The target is a DUF2285 domain-containing protein from Sphingopyxis, and the sequence used here may be only one domain of it.

Target sequence: MTVTPPPRPENLDFPDTILPYDRANILTYARVLDVAEGRDIIDGRDWREASIIILGCNPDQDEPAARRCWDAHVARARWIISEGLPLFLAGDGKQCER

The site is a largely helical surface bordered by loops, and the binder is a helical miniprotein of 78 residues.

Starting binder sequence: SPFTLEDARLMRADVDAYGGPSDAPYTKRAYKHLKPFLDELDRLEAEGIELSERELSRMAAVAIMRALGPEELLLLLQ

The predicted pose of the binder on its target:
Amino acid sequence: MTVTPPPRPENLDFPDTILPYDRANILTYARVLDVAEGRDIIDGRDWREASIIILGCNPDQDEPAARRCWDAHVARARWIISEGLPLFLAGDGKQCER
Amino acid sequence: SPFTLEDARLMRADVDAYGGPSDAPYTKRAYKHLKPFLDELDRLEAEGIELSERELSRMAAVAIMRALGPEELLLLLQ
Repeated sequence: MTVTPPPRPENLDFPDTILPYDRANILTYARVLDVAEGRDIIDGRDWREASIIILGCNPDQDEPAARRCWDAHVARARWIISEGLPLFLAGDGKQCER
Repeated sequence: SPFTLEDARLMRADVDAYGGPSDAPYTKRAYKHLKPFLDELDRLEAEGIELSERELSRMAAVAIMRALGPEELLLLLQ
């Protein structure tokens, strides 16, 4: 019945494989990239405000933590486009190296 | 691993929570590319058409590429 939301990777340590968190946060990654790449023409090019709205960060309380979270999600979203998408298409049994 | 219907349901819930491209900050481009994919899945379900795991993953990958990928690359092809 209930599905617990997938947790963010501990310490924002993203592996080179697709996580449940990634599958649940495609919209999140798209929004983060729109800000980081200057694609959103509404007022929100500021990572600080976007980190609050998109990622639920509190930069007023802990700006370095909010920045790390923001930077990690930007980097993750870019990885998904470049290397992660083939893993979505790979199907069964190809995630682990032998 | 392939994209599943459960993944699509989670994405739909996310997209619906924001109410449309003009209702929430920073959603316009993502909504533009993700919503049509999700609506197509809903339409196929309503028609009783079941996609294979591979077909679903291909549709999802296209939608994800459009939502996350740079639009500028299309201009370089002109």

On the target, the site combines hydrophobic residues, including Ile26, Leu27, Ile81, Leu85, Phe88 and Leu89, with the charged Arg23, Arg31, Asp34 and Arg39. All structures and binding outcomes below are computed predictions, and none has been measured experimentally. Each candidate is made from, and compared with, the best design so far.

## Candidate 1: T27I + S57A

Binder Thr27 rests against target Arg31, while binder Ser57 only grazes target Phe88 and Leu89. The pair of replacements is expected to hurt binding. Ile27 finds no stable partner, Ala57 remains peripheral, and the binder shifts. A small polar residue may suit the charged surroundings of Arg31 better than isoleucine.

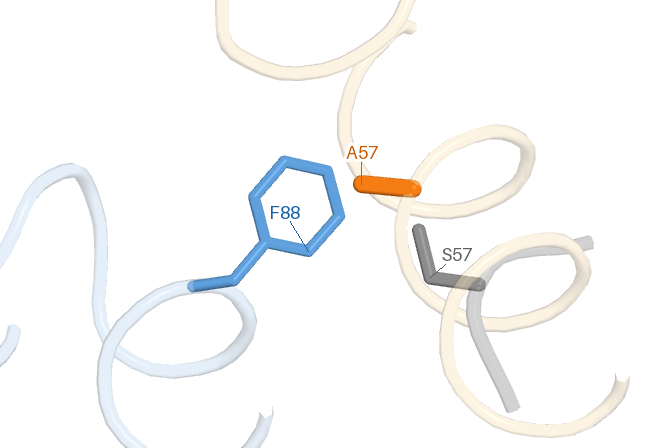
S57A near target Phe88, with the old side chain in gray, the new one in orange and the target in blue. Throughout, dashed lines are the polar contacts of just the one model drawn; the discussion ignores those that don't recur across predictions.

## Candidate 2: E6Y + T27Q + G69K

Besides Thr27, this candidate replaces binder Glu6, which brushes target Val3, and binder Gly69, at the fringe of target Arg39 and Ile81. Predicted binding is reduced. Tyr6 hydrogen-bonds to the backbone of target Thr4 and Lys69 reaches Ile81, but Gln27 loses Arg31 and the pose moves. Since a polar substitute also gives up this contact, threonine's compact shape may matter.

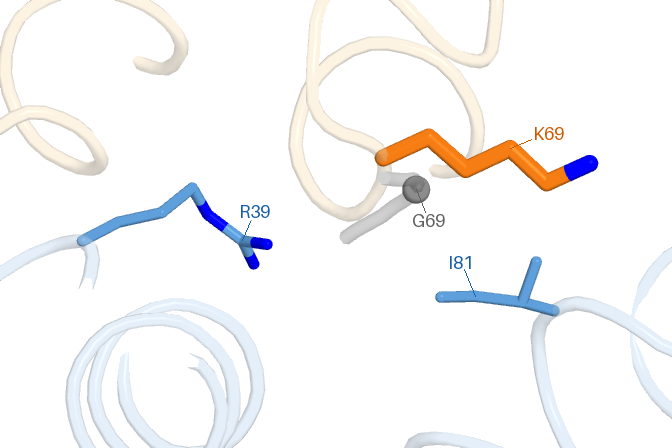
G69K with target Arg39 and Ile81.

## Candidate 3: S1Y + R29W + L34K

Binder Ser1 hydrogen-bonds to target Arg23 and Leu87, binder Arg29 forms a salt bridge with target Asp34, and binder Leu34 lies on target Ile26 and Leu27. The combination is predicted to be severely damaging. No reliable complex emerges. Putting lysine against a hydrophobic patch is a plausible cause, as is removing the salt bridge.

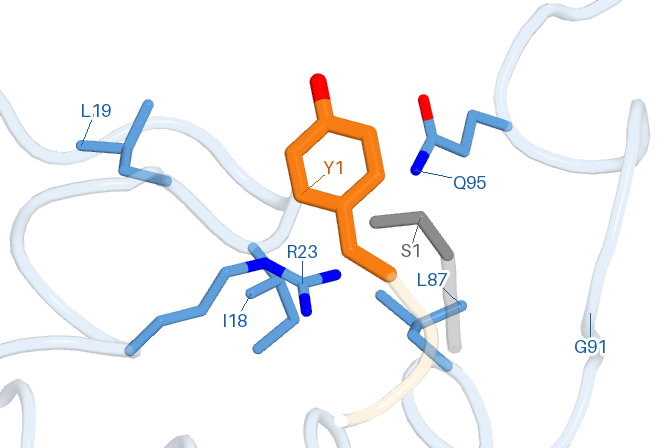
S1Y, overlaid on the earlier pose, near target Arg23, Leu87 and Gly91.

## Candidate 4: Y26F + R29V + A67L

Binder Tyr26 contacts target Val35, Ile53 and their neighbors and hydrogen-bonds to target Glu49. Binder Arg29 pairs with target Asp34, and binder Ala67 skims target Ala30. This candidate is expected to be a weaker binder. In a shifted pose, Phe26 settles on target Ala30, Leu33 and Ile81, Val29 has no lasting contact, and Leu67 just reaches target Ile26. Losing both the hydroxyl and the salt bridge may outweigh the new packing.

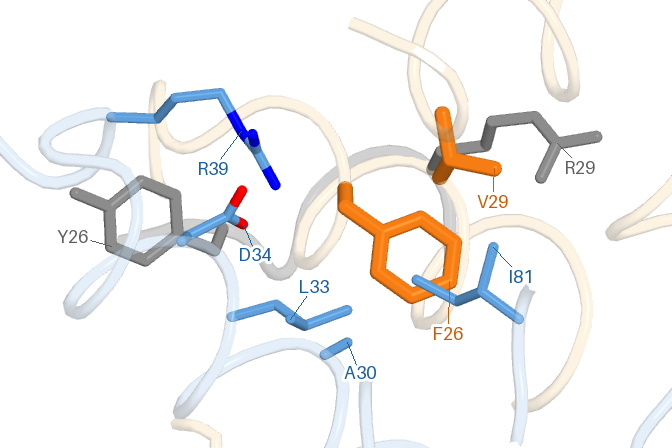
Y26F + R29V, with the old binder overlaid on the new pose, near target Ala30, Leu33, Asp34, Arg39 and Ile81.

## Candidate 5: E6T + P25R + E53L + A61W

Binder Pro25 touches target Ile53 and makes a backbone hydrogen bond to target Arg31, and binder Ala61 sits against target Leu89. The binder's Glu6 and Glu53 make little or no contact. The set is predicted to be strongly deleterious, leaving no dependable pose. Tryptophan may be too large for alanine's space, and arginine would bring like charge toward Arg31.

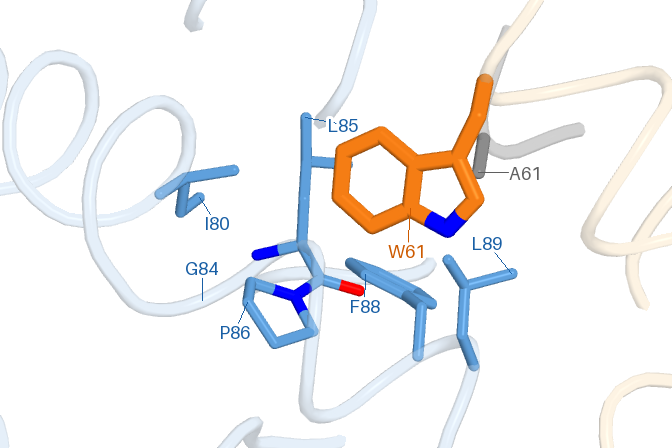
A61W, overlaid on the earlier pose, near target Leu85, Phe88 and Leu89.

## Candidate 6: P2I + A30G

Binder Pro2 leans on target Gly91 and hydrogen-bonds through its backbone to target Arg23, while binder Ala30 lightly touches target Leu27, Ala30 and Asp34. Predicted binding is improved, and both replacements are carried forward. Ile2 keeps the hydrogen bond and packs against target Phe88 and Cys96, whereas Gly30 stays marginal. The added hydrophobic contact is the likelier explanation, although neither replacement is tested alone here.

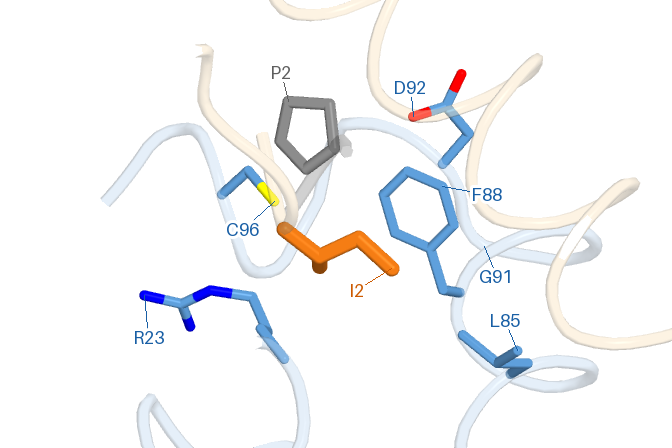
P2I near target Arg23, Phe88, Gly91 and Cys96.

## Candidate 7: Y18W + A61L

Binder Tyr18 spans target Leu27 and Arg31, and binder Ala61 meets target Leu89. Together the replacements are predicted to be damaging. Trp18 retains Arg31 but leaves Leu27, while Leu61 extends to target Leu85 and Phe88. The extra contacts bring no net benefit, perhaps because Leu27 is uncovered or because bulk at position 61 spoils the fit.

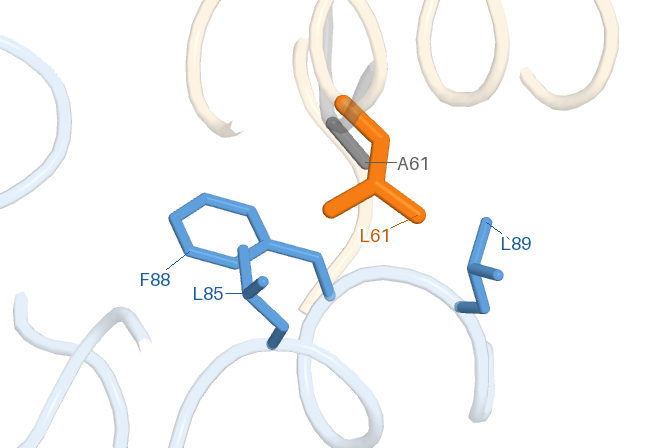
A61L with target Leu85, Phe88 and Leu89.

## Candidate 8: L10E + P25E + R58E

Binder Leu10 touches target Val3, binder Pro25 has its backbone hydrogen bond to target Arg31, and binder Arg58 grazes target Leu89. The replacements are expected to hurt considerably. The hydrogen bond disappears, the glutamates make only glancing contacts, and binder Ile2 leaves target Phe88. Charge may be poorly accommodated beside these hydrophobic residues, and proline's rigidity may be needed at the start of the second helix.

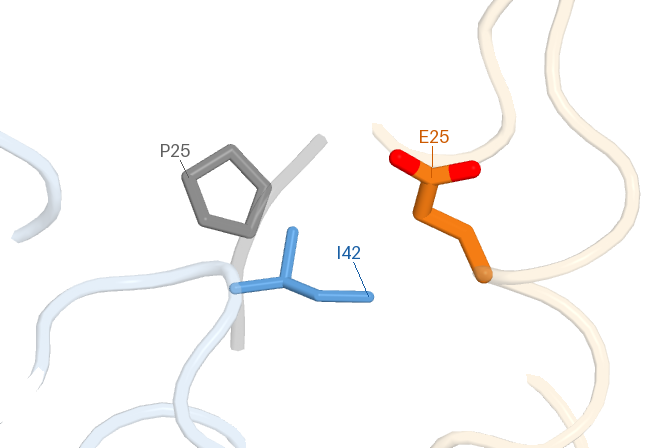
P25E near target Ile42, with the old binder overlaid on the new pose.

## Candidate 9: E6N + L68T

Binder Glu6 now rests on target Val3. Binder Leu68 occupies a pocket formed by target Tyr29, Ala30, Leu33, Ile80 and Ile81. Predicted binding is sharply reduced, and the binder cannot be placed with confidence. Threonine, shorter and more polar than leucine, probably leaves the pocket underfilled.

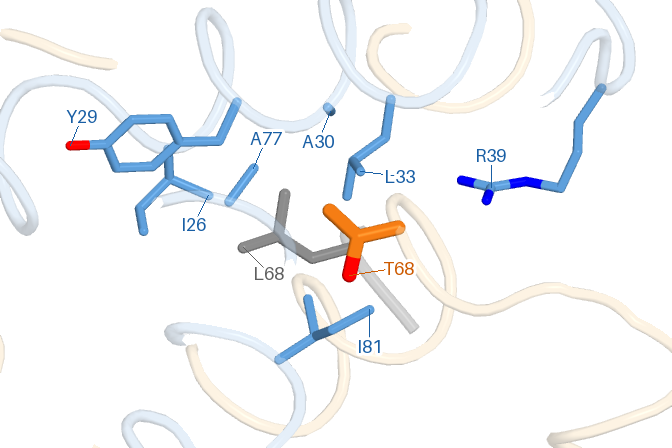
L68T among target Ile26, Tyr29, Ala30, Leu33 and Ile81.

## Candidate 10: I2V + F3V + P25I

Binder Ile2 contacts target Phe88 and Cys96, binder Phe3 lies along target Arg23, and binder Pro25 hydrogen-bonds to target Arg31. A much weaker binder is expected. With no credible pose, the cause is uncertain, but the valines offer less packing surface and isoleucine lacks proline's backbone constraint.

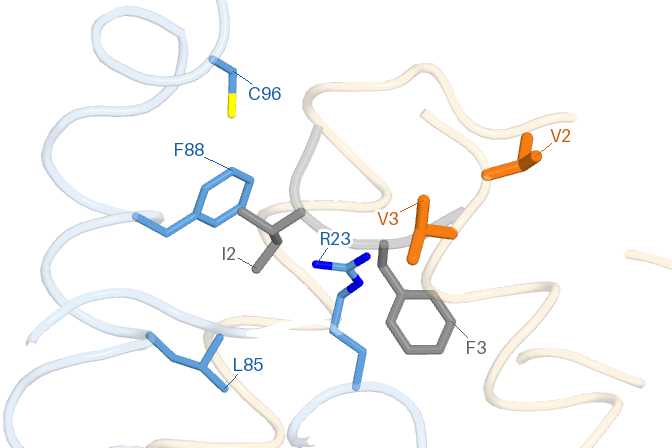
I2V + F3V, overlaid on the earlier pose, near target Arg23, Leu85, Phe88 and Cys96.

## Candidate 11: A67T + L68I

Binder Ala67 sits at the edge of target Ala30 and Arg39, next to binder Leu68 in its pocket. These replacements are predicted to be highly deleterious, and no convincing complex forms. Isoleucine preserves leucine's size and hydrophobicity, so shape may be the issue. Both new residues also branch at the beta carbon, which tends to destabilize a helix.

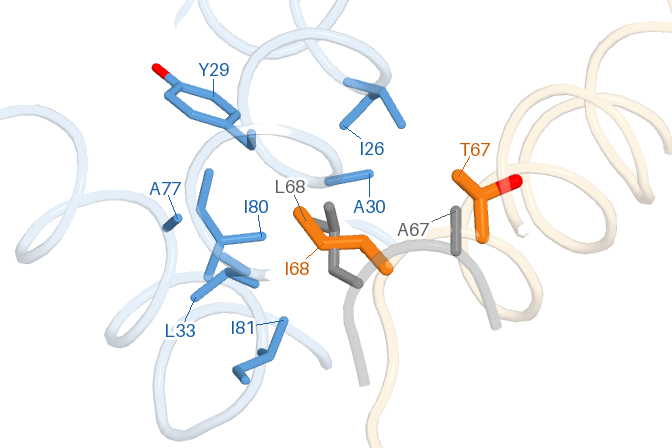
A67T + L68I near target Tyr29, Ala30, Leu33, Ile80 and Ile81.

## Candidate 12: I2G + Y18W + R58V + G69S

Binder Ile2 packs against target Phe88 and Cys96, and binder Tyr18 against target Leu27 and Arg31. The binder's Arg58 and Gly69 are peripheral. Predicted binding is greatly reduced, with no well-defined pose. Glycine removes the side chain at position 2, which may compound a poor fit of Trp18.

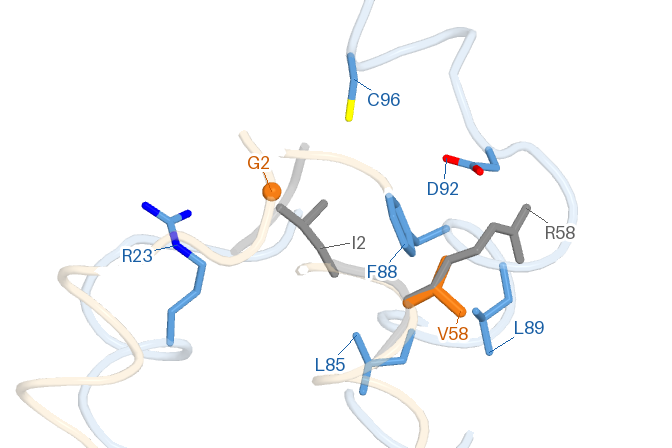
I2G + R58V, overlaid on the earlier pose, near target Arg23, Phe88, Leu89 and Cys96.

## Candidate 13: I2P + L10A + D14S + R54E

The binder's Ile2 touches target Phe88 and Cys96, its Leu10 target Val3, and its Asp14 target Leu27. Its Arg54 has no regular partner. The combination is predicted to be very damaging. Pro2 returns to target Gly91, Ala10 meets target Ala24, Ser14 makes only faint contacts, and Glu54 makes none. Binder Phe3 also leaves target Arg23, suggesting a general loosening of the binder's N-terminal region.

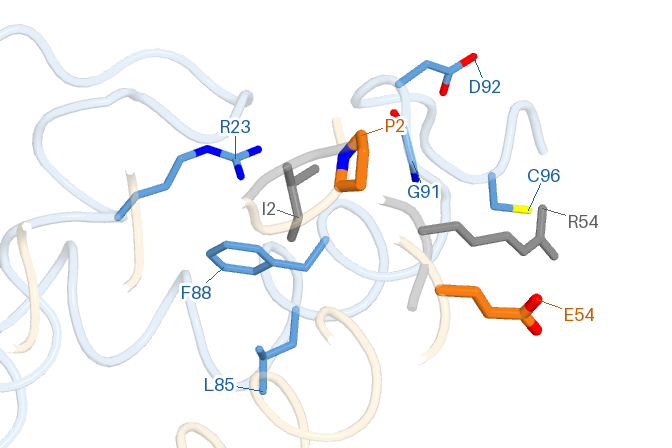
I2P + R54E, with target Arg23, Phe88, Gly91 and Cys96.

## Candidate 14: D14Q + K28R

Binder Asp14 lies against target Leu27, and binder Lys28 against target Asp40. This pair is expected to hurt. Both contacts survive, and Gln14 adds a hydrogen bond to the backbone of target Ala24, although binder Glu6 loses target Val3. The contacts do not readily explain the result.

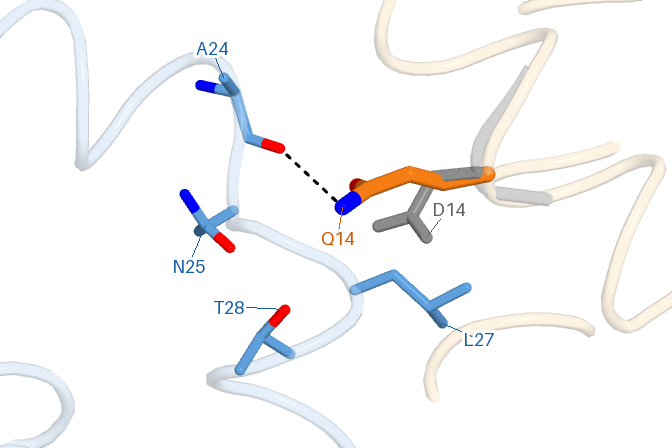
D14Q with target Ala24, Asn25, Leu27 and Thr28.

## Candidate 15: G30A + M59R + L75E

Binder Gly30 skims target Leu27 and Ala30, and the binder's Met59 and Leu75 have no persistent target contact. The set is predicted to be advantageous and becomes the best design so far. None of the new residues gains a contact, but the pose shifts. Binder Leu10 reaches target Pro5 and Pro6, and binder Asp14 hydrogen-bonds to target Thr28 and the nearby backbone, while binder Ile2 leaves target Phe88. The benefit is probably indirect, since alanine favors helices and charged residues suit exposed positions.

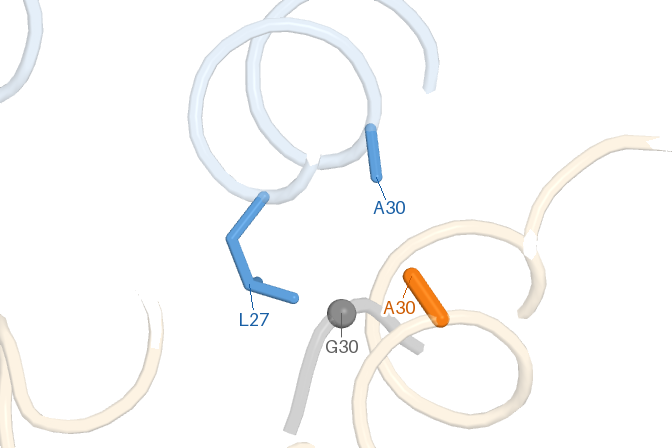
G30A with target Leu27 and Ala30.

## Candidate 16: E6D + V62P + L68Q

Binder Leu68 now packs against target Ile26 and Ile81. Binder Glu6 brushes target Val3, and binder Val62 makes no stable contact. The candidate is expected to be a weaker binder. Asp6 settles on Val3, but Gln68 keeps only Ile26 and binder Asp14 loses several contacts. A polar amide probably suits the hydrophobic pocket poorly, and Pro62, still without a partner, may distort the third helix.

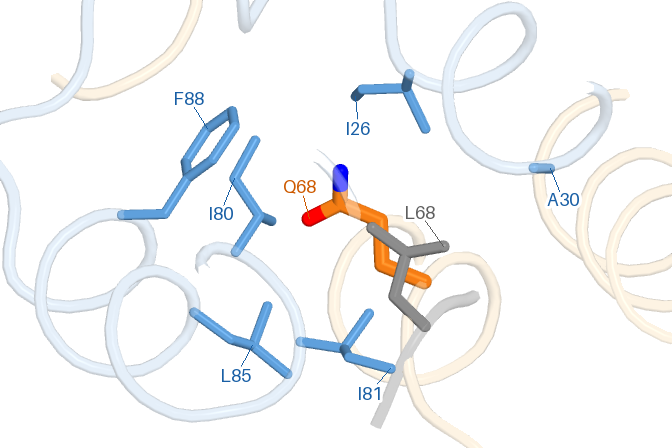
L68Q near target Ile26, Ala30, Ile80 and Ile81.

## Candidate 17: L10A + D14N + K32E + P36R

Binder Leu10 contacts target Val3, Pro5, Pro6 and Ala24, and binder Asp14 hydrogen-bonds to target Thr28 and the backbone from Ile26 to Thr28. The binder's Lys32 and Pro36 do not engage the target. The replacements are predicted to be beneficial and are all retained. Ala10 largely withdraws, and Asn14 hydrogen-bonds to target Asn25 and Thr28. Binder Tyr31 gains target Leu27, and binder Leu68 regains target Ala30. Asparagine can both donate and accept hydrogen bonds, which may suit this polar spot. Glu32 and Arg36 remain out of contact, but removing proline may stabilize their helix.

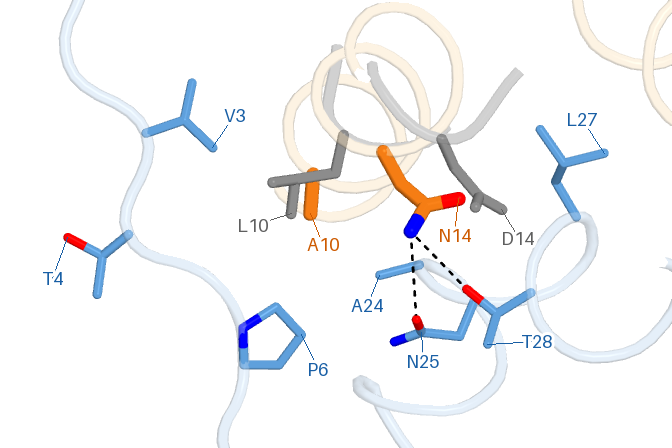
L10A + D14N near target Val3, Pro6, Ala24, Asn25 and Thr28.

## The resulting design

Candidate 17 is the best design overall, differing from the start by P2I + L10A + D14N + K32E + P36R + M59R + L75E. It is expected to be a much stronger binder than the starting design, and its interface is predicted with confidence.

Final binder sequence: SIFTLEDARAMRANVDAYGGPSDAPYTKRAYEHLKRFLDELDRLEAEGIELSERELSRRAAVAIMRALGPEELLELLQ

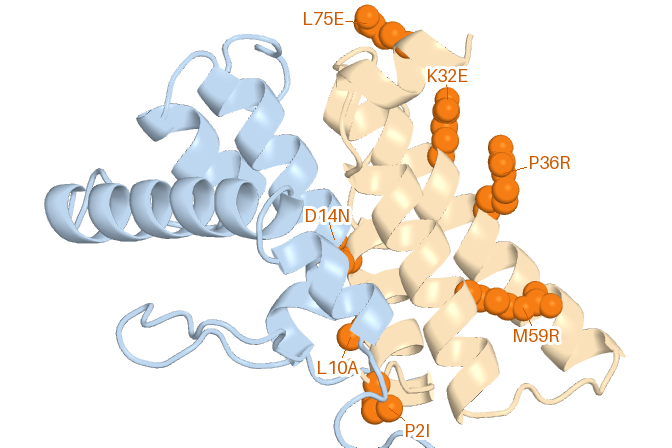
The final complex, with the target in pale blue, the binder in pale orange and side chains that differ from the start as orange spheres.

Because replacements always come in groups, preferences at individual positions are inferences. The predictions favor a hydrophobic core in which the binder's Leu34, Ala61, Ile64, Met65 and Leu68 cover the target's Ile26, Leu27, Ala30, Ile81, Leu85, Phe88 and Leu89. Leucine appears preferable at position 68 and a small side chain at 61. Isoleucine is favored at position 2, although it has no steady contact in the final pose.

Around this core, the modelled interface uses binder Phe3 and Asp7 for packing and a salt bridge at target Arg23, and the short amide of binder Asn14 for hydrogen bonds to target Asn25 and Thr28. Binder Tyr18 lies across target Leu27 and Arg31, while the binder's rigid Pro25, aromatic Tyr26 and small polar Thr27 together engage target Arg31, Asp34 and Arg39.

Charged residues appear acceptable at binder positions 32, 36, 59 and 75, away from the interface. The predictions argue against polar or beta-branched residues at 68, charge at 34, added bulk at 18 or 61, and replacement of Pro25 or Thr27.